# Designing a nanobody against a Papilionidae fatty-acid binding protein

The target was a cytosolic fatty-acid binding proteins domain-containing protein from Papilionidae.

Target sequence: MAFYGKVFAVEKDENYEAFVKSMGIPEDKQKNLLEYKPTQKIAKNGDEYTVTVGTKNGERVYNFKSGIEFASTIRDQPAKITVTVDGNKMTQVVKFDIGLTLTLKKEYTDDTLTEEISHNGWDGVARRFYKAQ

Starting nanobody, numbered sequentially along the chain: EVQLVESGGGLVQAGGSLRLFCAASGFPFGGMLVAWLRQAPGKRREWVALIKFDGIIEYADSVKDRFTISRDNAKNTVSLQMNSLKPEDTAIYFCARYVLFYGWLWGQGTQVTVSS

The predicted pose of the binder on its target:
């Protein structure tokens, strides 16, 4: 599919400030998350996927097989992640050891990525819209 | 501003009961990881009880079956029911919440003194 190997950058958000507030982060620390505008690239080699997340401070790289849970660390917090791939749609579930579960539902086109964000402590939904660079 | 205020501490005889309360302002307790910790004189602060984001409750072995943590979302409070109190439960008790990526935020504490 044409979206593999492309770098996607955040273009706009919906309800993202409400999502950040729902995480219970003190107001003086929310700015870092509100200004967080990563890039994403996904590559496929056989049944293995590689995601590169780019930020101003560097890159985070992780590998997965569809539906197989793996251990990771996100900003020094241990997490267990499962990514399920169904064509151009991907569901990423991030489980932190504190009982928080984030769900990211991703849908790709040739040149766009839409990411829908929710978690088990909030009844809302946020969206991030990415474009290929 | 986010604030946590503990109350309900006091002096109680061994074998007695006490109920602590923690009130929050600036955030709801629902859907948050909240905990009680305690610090005895000259000791490190130790974990007592918590409610995780998913609602799972965990207790330290030393208080299991004697203490009960609960959450009242309507009043935006967390409480700790302490039964069968022992002198070794004497401590300052802190309400706390965990902030993902940023660690624990604490209240000022409330003193519990258990006399023999």
């Amino acid at each position: 599919m044409a979206f593999y190997g492309k770098v996607f950058a955040v273009e706009k958000d919906e309800n993202y400030e409400a999502f950040v507030k729902s995480m219970g982060i003190p107001e003086d620390k929310q700015k870092n998350l509100l200004e967080y505008k990563p890039t994403q690239k996904i590559a496929k080699n056989g049944d293995e996927y590689t995601v590169t997340v780019g930020t101003k401070n560097g890159e985070r790289v992780y590998n997965f097989k569809s539906g197989i849970e793996f251990a990771s660390t996100i900003r020094d917090q241990p997490a267990k992640i499962t990514v399920t791939v169904d064509g151009n749609k991907m569901t990423q579930v991030v489980k932190f050891d504190i009982g928080l579960t984030l769900t990211l539902k991703k849908e790709y086109t040739d040149d766009t990525l839409t990411e829908e964000i929710s978690h088990n402590g909030w009844d809302g939904v946020a969206r991030r819209f990415y474009k290929a660079q | 501003e986010v604030q946590l205020v503990e109350s309900g501490g006091g002096l109680v005889q061994a074998g007695g009961s006490l109920r602590l309360f923690c009130a929050a302002s600036g955030f709801p307790f629902g859907g948050m990881l909240v905990a009680w910790l305690r610090q005895a004189p000259g000791k490190r602060r130790e974990w007592v009880a918590l409610i995780k984001f998913d609602g799972i409750i965990e207790y330290a072995d030393s208080v299991k079956d004697r203490f009960t943590i609960s959450r009242d979302n309507a009043k935006n409070t967390v409480s700790l029911q302490m039964n069968s109190l022992k002198p070794e439960d004497t401590a300052i008790y802190f309400c706390a919440r965990y902030v993902l990526f940023y660690g624990w935020l604490w209240g000022q504490g409330t003193q519990v003194t258990v006399s023999s």

All structures and changes in binding described here were computed predictions, not laboratory measurements.

## Variant 1

Three binder mutations came together: L to T at position 33, Y to I at position 102 and L to A at position 105. L33 in CDR1 had touched target I98, Y102 in CDR3 had lain against target I25 and K29, and L105 had no regular partner. The variant scored far below the start, which remained the working design. It could not be placed reliably on the target, so the cause was unclear.

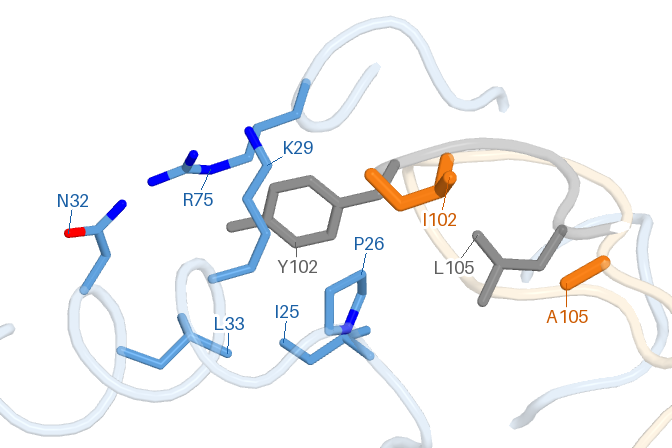
Y to I at position 102 and L to A at position 105, with old side chains gray, new ones orange, and target residues including I25, P26 and K29 blue. Only one of the repeated predictions is pictured each time, with dashes for its possible hydrogen bonds; a bond that most other predictions lack is treated as absent in the text.

## Variant 2

The mutation was G to R at position 31, where CDR1 grazed target G121. Predicted binding was essentially unchanged, and the mutation was not kept. R31 rested against G121 and formed a salt bridge with target D123, perhaps too exposed to water to add much.

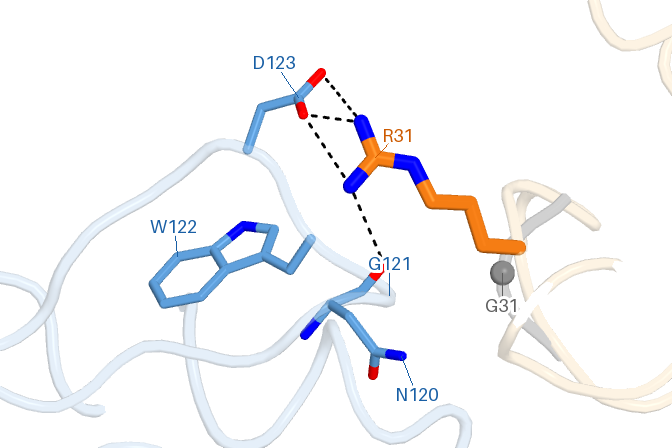
G to R at position 31, near target G121 and D123.

## Variant 3

L to G at position 33 removed a side chain that touched target I98. The modelled interface deteriorated, so leucine stayed. G33 found no lasting partner, and CDR3 lost some contact with target P26 and Q77. Nonpolar bulk here probably helped cover I98.

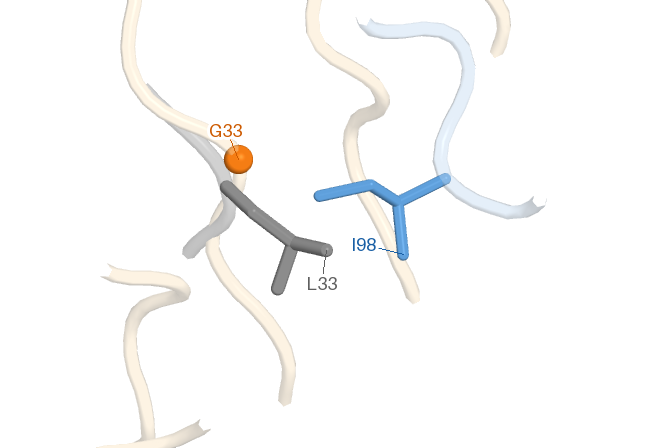
L to G at position 33, beside target I98.

## Variant 4

This variant combined K to Y at position 52, F to D at position 101 and Y to H at position 102. K52 in CDR2 had hydrogen-bonded to the target's D97 backbone, F101 had nestled among target I74, R75, Q77 and F96, and Y102 had met I25 and K29. Predicted to bind far more weakly, the variant was dropped. No dependable pose emerged, though a charge facing target I74 and F96 was one plausible liability.

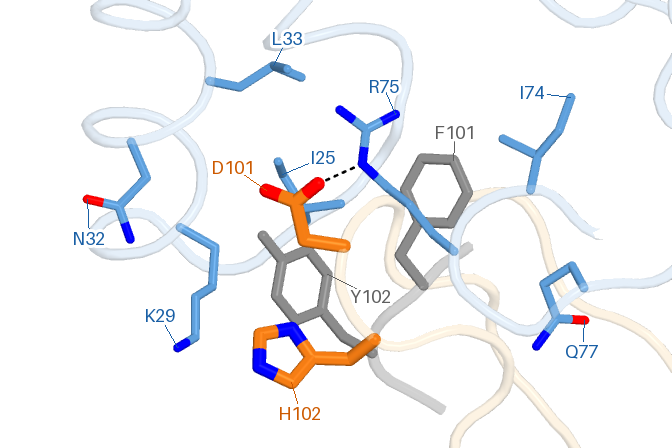
F to D at position 101 and Y to H at position 102, near target I25, K29, I74 and R75.

## Variant 5

D to L at position 54 replaced a CDR2 residue that shared a backbone hydrogen bond with target G99. The variant scored below the working design and was discarded. L54 touched target N120 instead, and neighbouring binder F53 lost its backbone bond to target I98, suggesting that the loop had shifted.

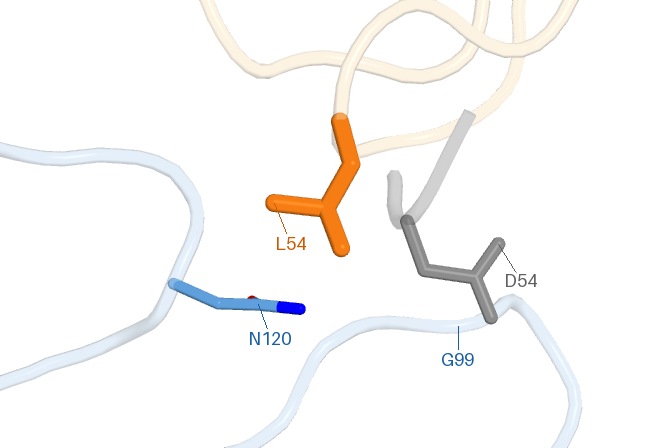
D to L at position 54, with target G99 and N120.

## Variant 6

G to S at position 31 added a small polar side chain where glycine had brushed target G121. The variant scored about level with the working design, which was retained. Serine likewise only skimmed G121, apparently offering little new.

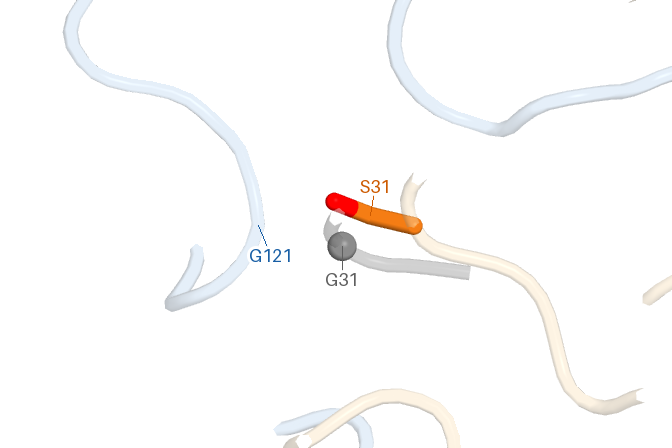
G to S at position 31, beside target G121.

## Variant 7

CDR3 received R to L at position 97 and F to L at position 101. R97 had hydrogen-bonded to the target's G24 backbone, while F101 had covered the patch around target I74 and F96. Predicted binding was weaker, and neither mutation was kept. The binder's placement was uncertain; losing either the hydrogen-bond donor or the ring could have mattered.

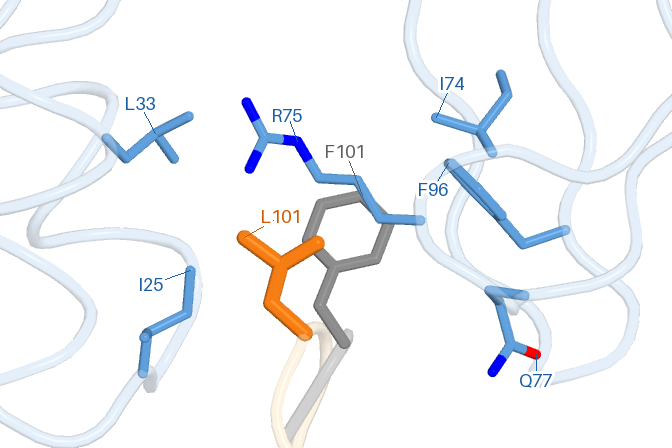
F to L at position 101, among target I74, R75, Q77 and F96.

## Variant 8

L to F at position 33 and R to K at position 97 altered the binder's contacts with target I98 and G24, respectively. The modelled interface deteriorated, and the pair was set aside. F33 still touched I98, but K97 hardly reached G24 and made no hydrogen bond to it. Lysine's shorter reach was a possible cause, although neither mutation was tested alone.

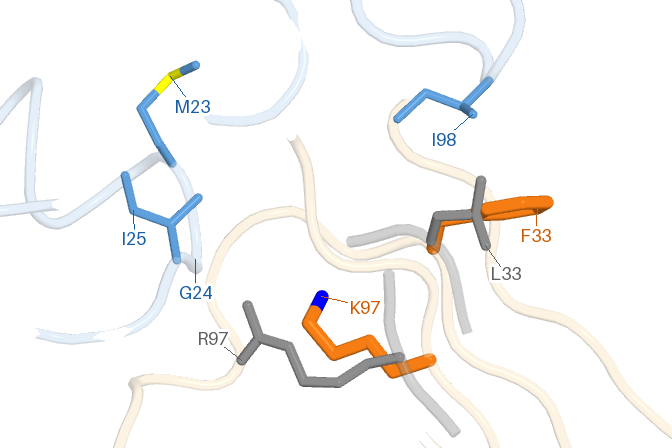
R to K at position 97 and L to F at position 33, with target G24 and I98.

## Variant 9

L to H at position 100 changed a CDR3 residue lying against target Q77 and F96. The variant scored far below the working design and was rejected. It had no reliable pose; polar histidine probably suited the oily surroundings of F96 poorly.

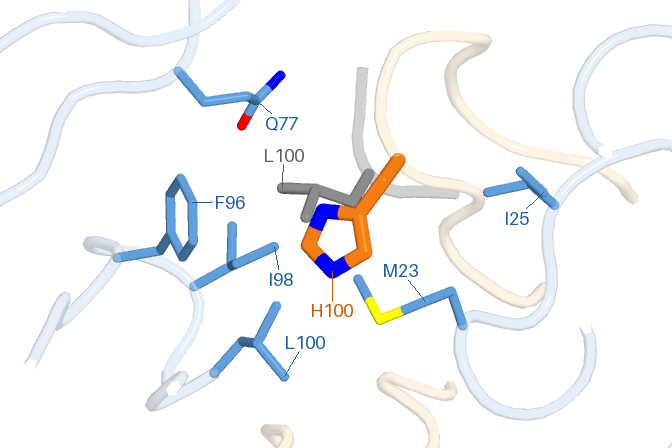
L to H at position 100, near target M23, Q77, F96 and I98.

## Variant 10

G to R at position 31 returned alongside Y to F at position 102. G31 had grazed target G121, and Y102 had touched target I25 and K29. The modelled interface improved, and this became the working design. R31 again paired with target D123, F102 kept tyrosine's partners, and binder L100 reached target M23. Because R31 alone had made no clear difference, the gain likely depended on F102, perhaps because a ring without a hydroxyl sat more comfortably beside I25.

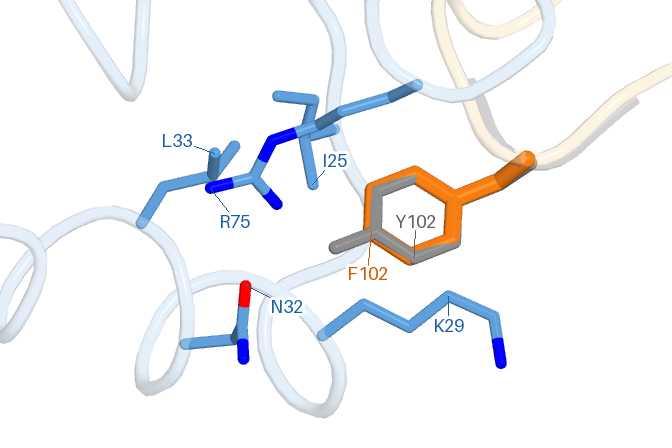
Y to F at position 102, beside target I25 and K29.

## Variant 11

The mutations were M to E at position 32, L to F at position 33 and D to Q at position 54. In the working design, M32 had no steady partner, L33 touched target I98 and D54 touched target G99. The variant was predicted to bind much more weakly and was abandoned. Without a trustworthy pose, no single mutation could be blamed.

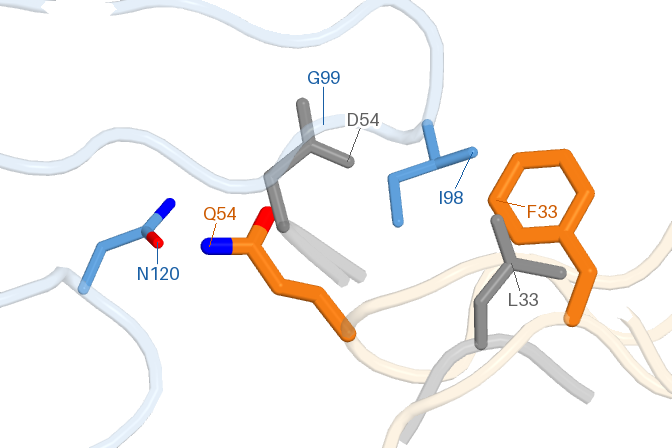
D to Q at position 54 and L to F at position 33, with target I98, G99 and N120.

## Variant 12

L to I at position 100 reshaped a side chain surrounded by target M23, Q77, F96 and I98. The variant scored above the working design and replaced it. I100 kept those partners and also reached the target's own L100, suggesting that its branching fitted this largely hydrophobic site better.

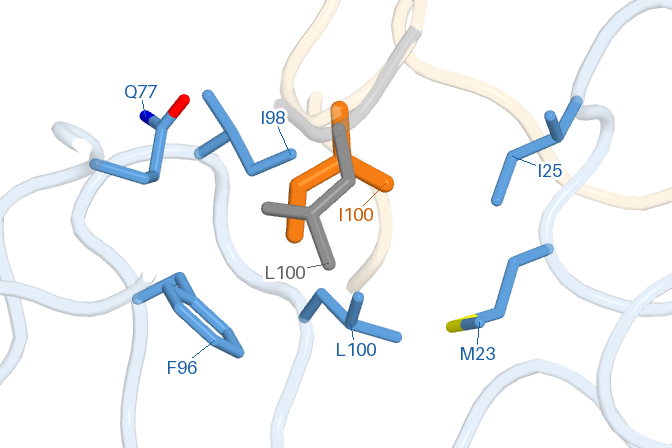
L to I at binder position 100, among target M23, F96, I98 and L100.

## Variant 13

F to I at position 101 replaced the ring that met target I74, R75, Q77 and F96. The modelled interface deteriorated sharply, so phenylalanine stayed. No convincing pose remained. Hydrophobicity alone seemed insufficient, and the patch probably needed a broad, flat ring.

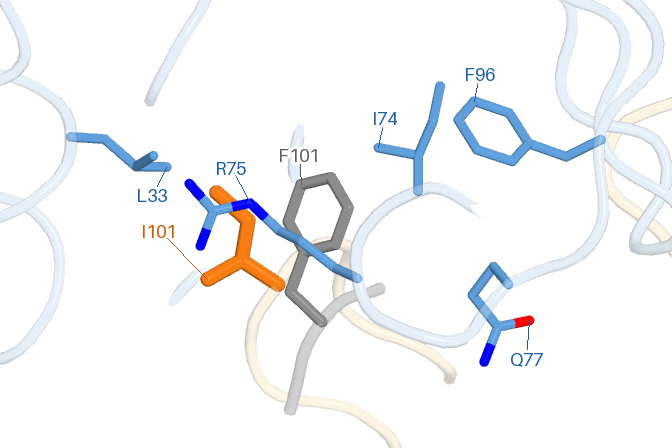
F to I at position 101, with target I74, R75, Q77 and F96.

## Variant 14

This variant carried R to N at position 31, F to P at position 53 and F to Y at position 102. R31 and F53 had hydrogen-bonded to the target backbone at N120 and I98, respectively, and F102 had touched target I25 and K29. It scored far below the working design and was dropped. Both bonds vanished, as did binder K52's bond to target D97, and Y102 moved to target P26. Proline, lacking a backbone NH, may have disrupted CDR2, but its effect was not isolated.

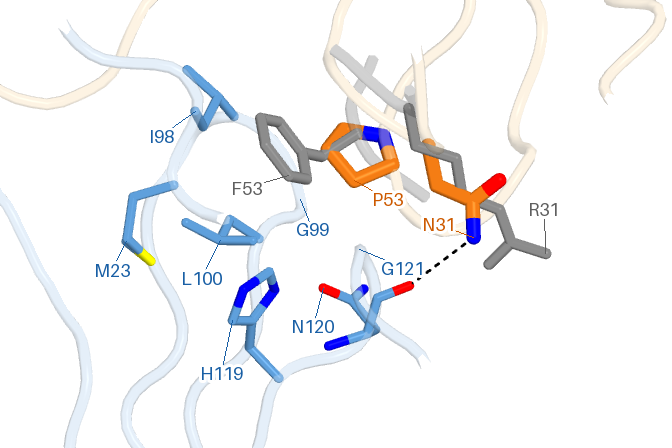
F to P at position 53 and R to N at position 31, near target I98, G99, N120 and G121.

## Variant 15

L to A at position 33 and D to A at position 54 accompanied Y to R at position 98. L33 and Y98 had touched target I98, D54 had met target G99, and Y98 had hydrogen-bonded to target Q77. Predicted binding was far weaker, leaving the working design in place. R98 still bonded to Q77 and touched I98, but both alanines lost contact, and CDR2 lost its hydrogen bonds to target D97 and I98. Together, the mutations probably loosened the hold on that target loop.

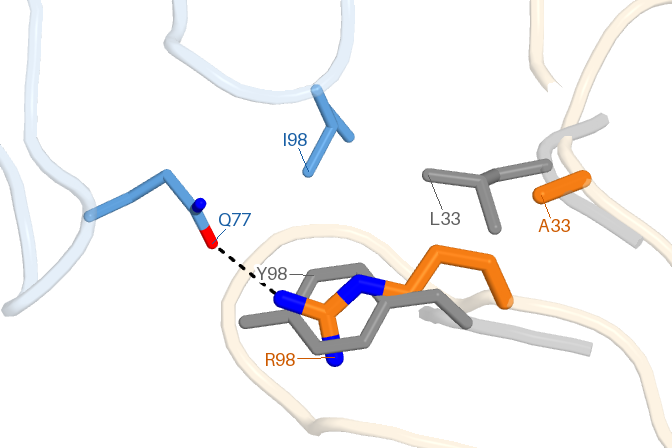
Y to R at position 98 and L to A at position 33, with target Q77 and I98.

## Variant 16

Here the mutations were L to F at position 33, F to Y at position 53 and I to T at position 56. L33 had touched target I98, F53 had lain along target I98, G99 and L100, and I56 had no consistent partner. The variant was predicted to bind more tightly and became the working design. F33 and Y53 kept the old contacts, T56 remained unengaged, and binder D54 regained the backbone bond to target G99 seen at the start. CDR2 may have settled better, though no one mutation could be credited.

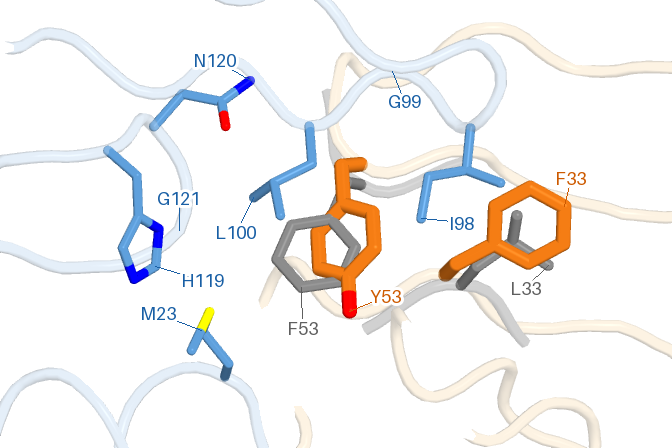
F to Y at position 53 and L to F at position 33, near target I98, G99 and L100.

## Variant 17

F to Q at position 102 exchanged the ring beside target I25 and K29 for a polar amide. The modelled interface deteriorated, and the mutation was not kept. Q102 held only K29, while binder I100 lost touch with target L100. The ring had probably supplied useful cover for I25.

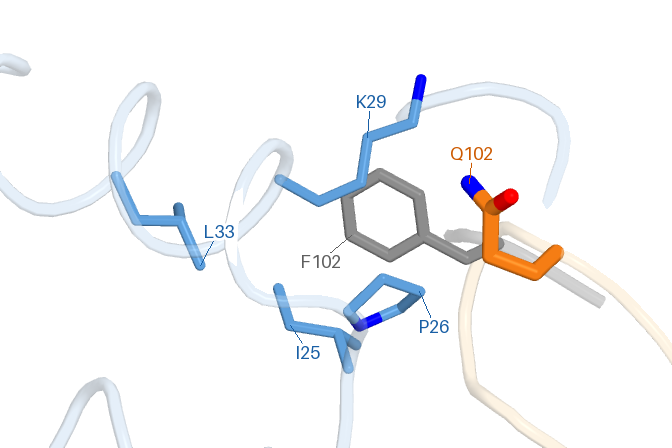
F to Q at position 102, beside target I25 and K29.

## Variant 18

K to W at position 52 joined Y to R at position 98 and F to L at position 102. K52 and Y98 had hydrogen-bonded to target D97 and Q77, respectively, and F102 had touched target I25 and K29. The variant scored far below the working design and was discarded. R98 kept its bond, but W52 did not, L102 missed I25, and binder D54 left target G99. Bulky tryptophan may have displaced CDR2, though the other mutations could also have contributed.

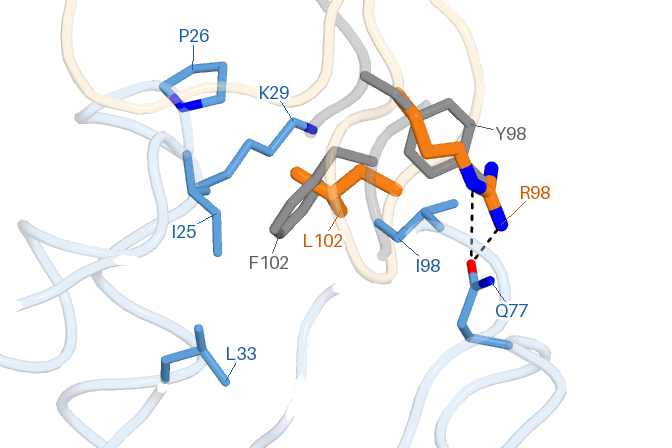
Y to R at position 98 and F to L at position 102, with target I25, K29, Q77 and I98.

## The resulting design and its lessons

Variant 16 was the best overall and scored far above the start, with moderate confidence in its modelled interface. It carried R31 and F102 from variant 10, I100 from variant 12, and its own F33, Y53 and T56.

Final sequence: EVQLVESGGGLVQAGGSLRLFCAASGFPFGRMFVAWLRQAPGKRREWVALIKYDGTIEYADSVKDRFTISRDNAKNTVSLQMNSLKPEDTAIYFCARYVIFFGWLWGQGTQVTVSS

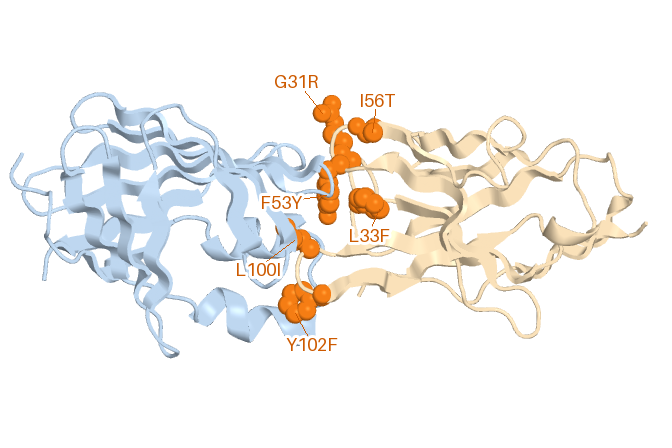
The final complex, with the target pale blue, the binder pale orange, and side chains that differ from the start as orange spheres.

The predictions favored a hydrophobic stretch in CDR3: isoleucine at position 100 against target M23, F96, I98 and L100, phenylalanine at 101 against I74 and F96, and phenylalanine at 102 against I25 and K29. A sizeable nonpolar residue at binder position 33 and an aromatic one at 53 covered target I98.

Around these, the favored designs kept hydrogen bonds from binder K52 and R97 to the target backbone at D97 and G24, and from Y98 to target Q77. In the best design, binder Y53 and D54 also paired backbone to backbone with target I98 and G99. Binder position 31 was tolerant, and a salt bridge there brought no clear gain alone.

Single mutations argued against glycine at binder position 33, leucine at 54, histidine at 100, and losing the ring at 101 or 102. Combined mutations suggested, less directly, avoiding proline at 53 and any replacement of K52, R97 or Y98 like those tried here.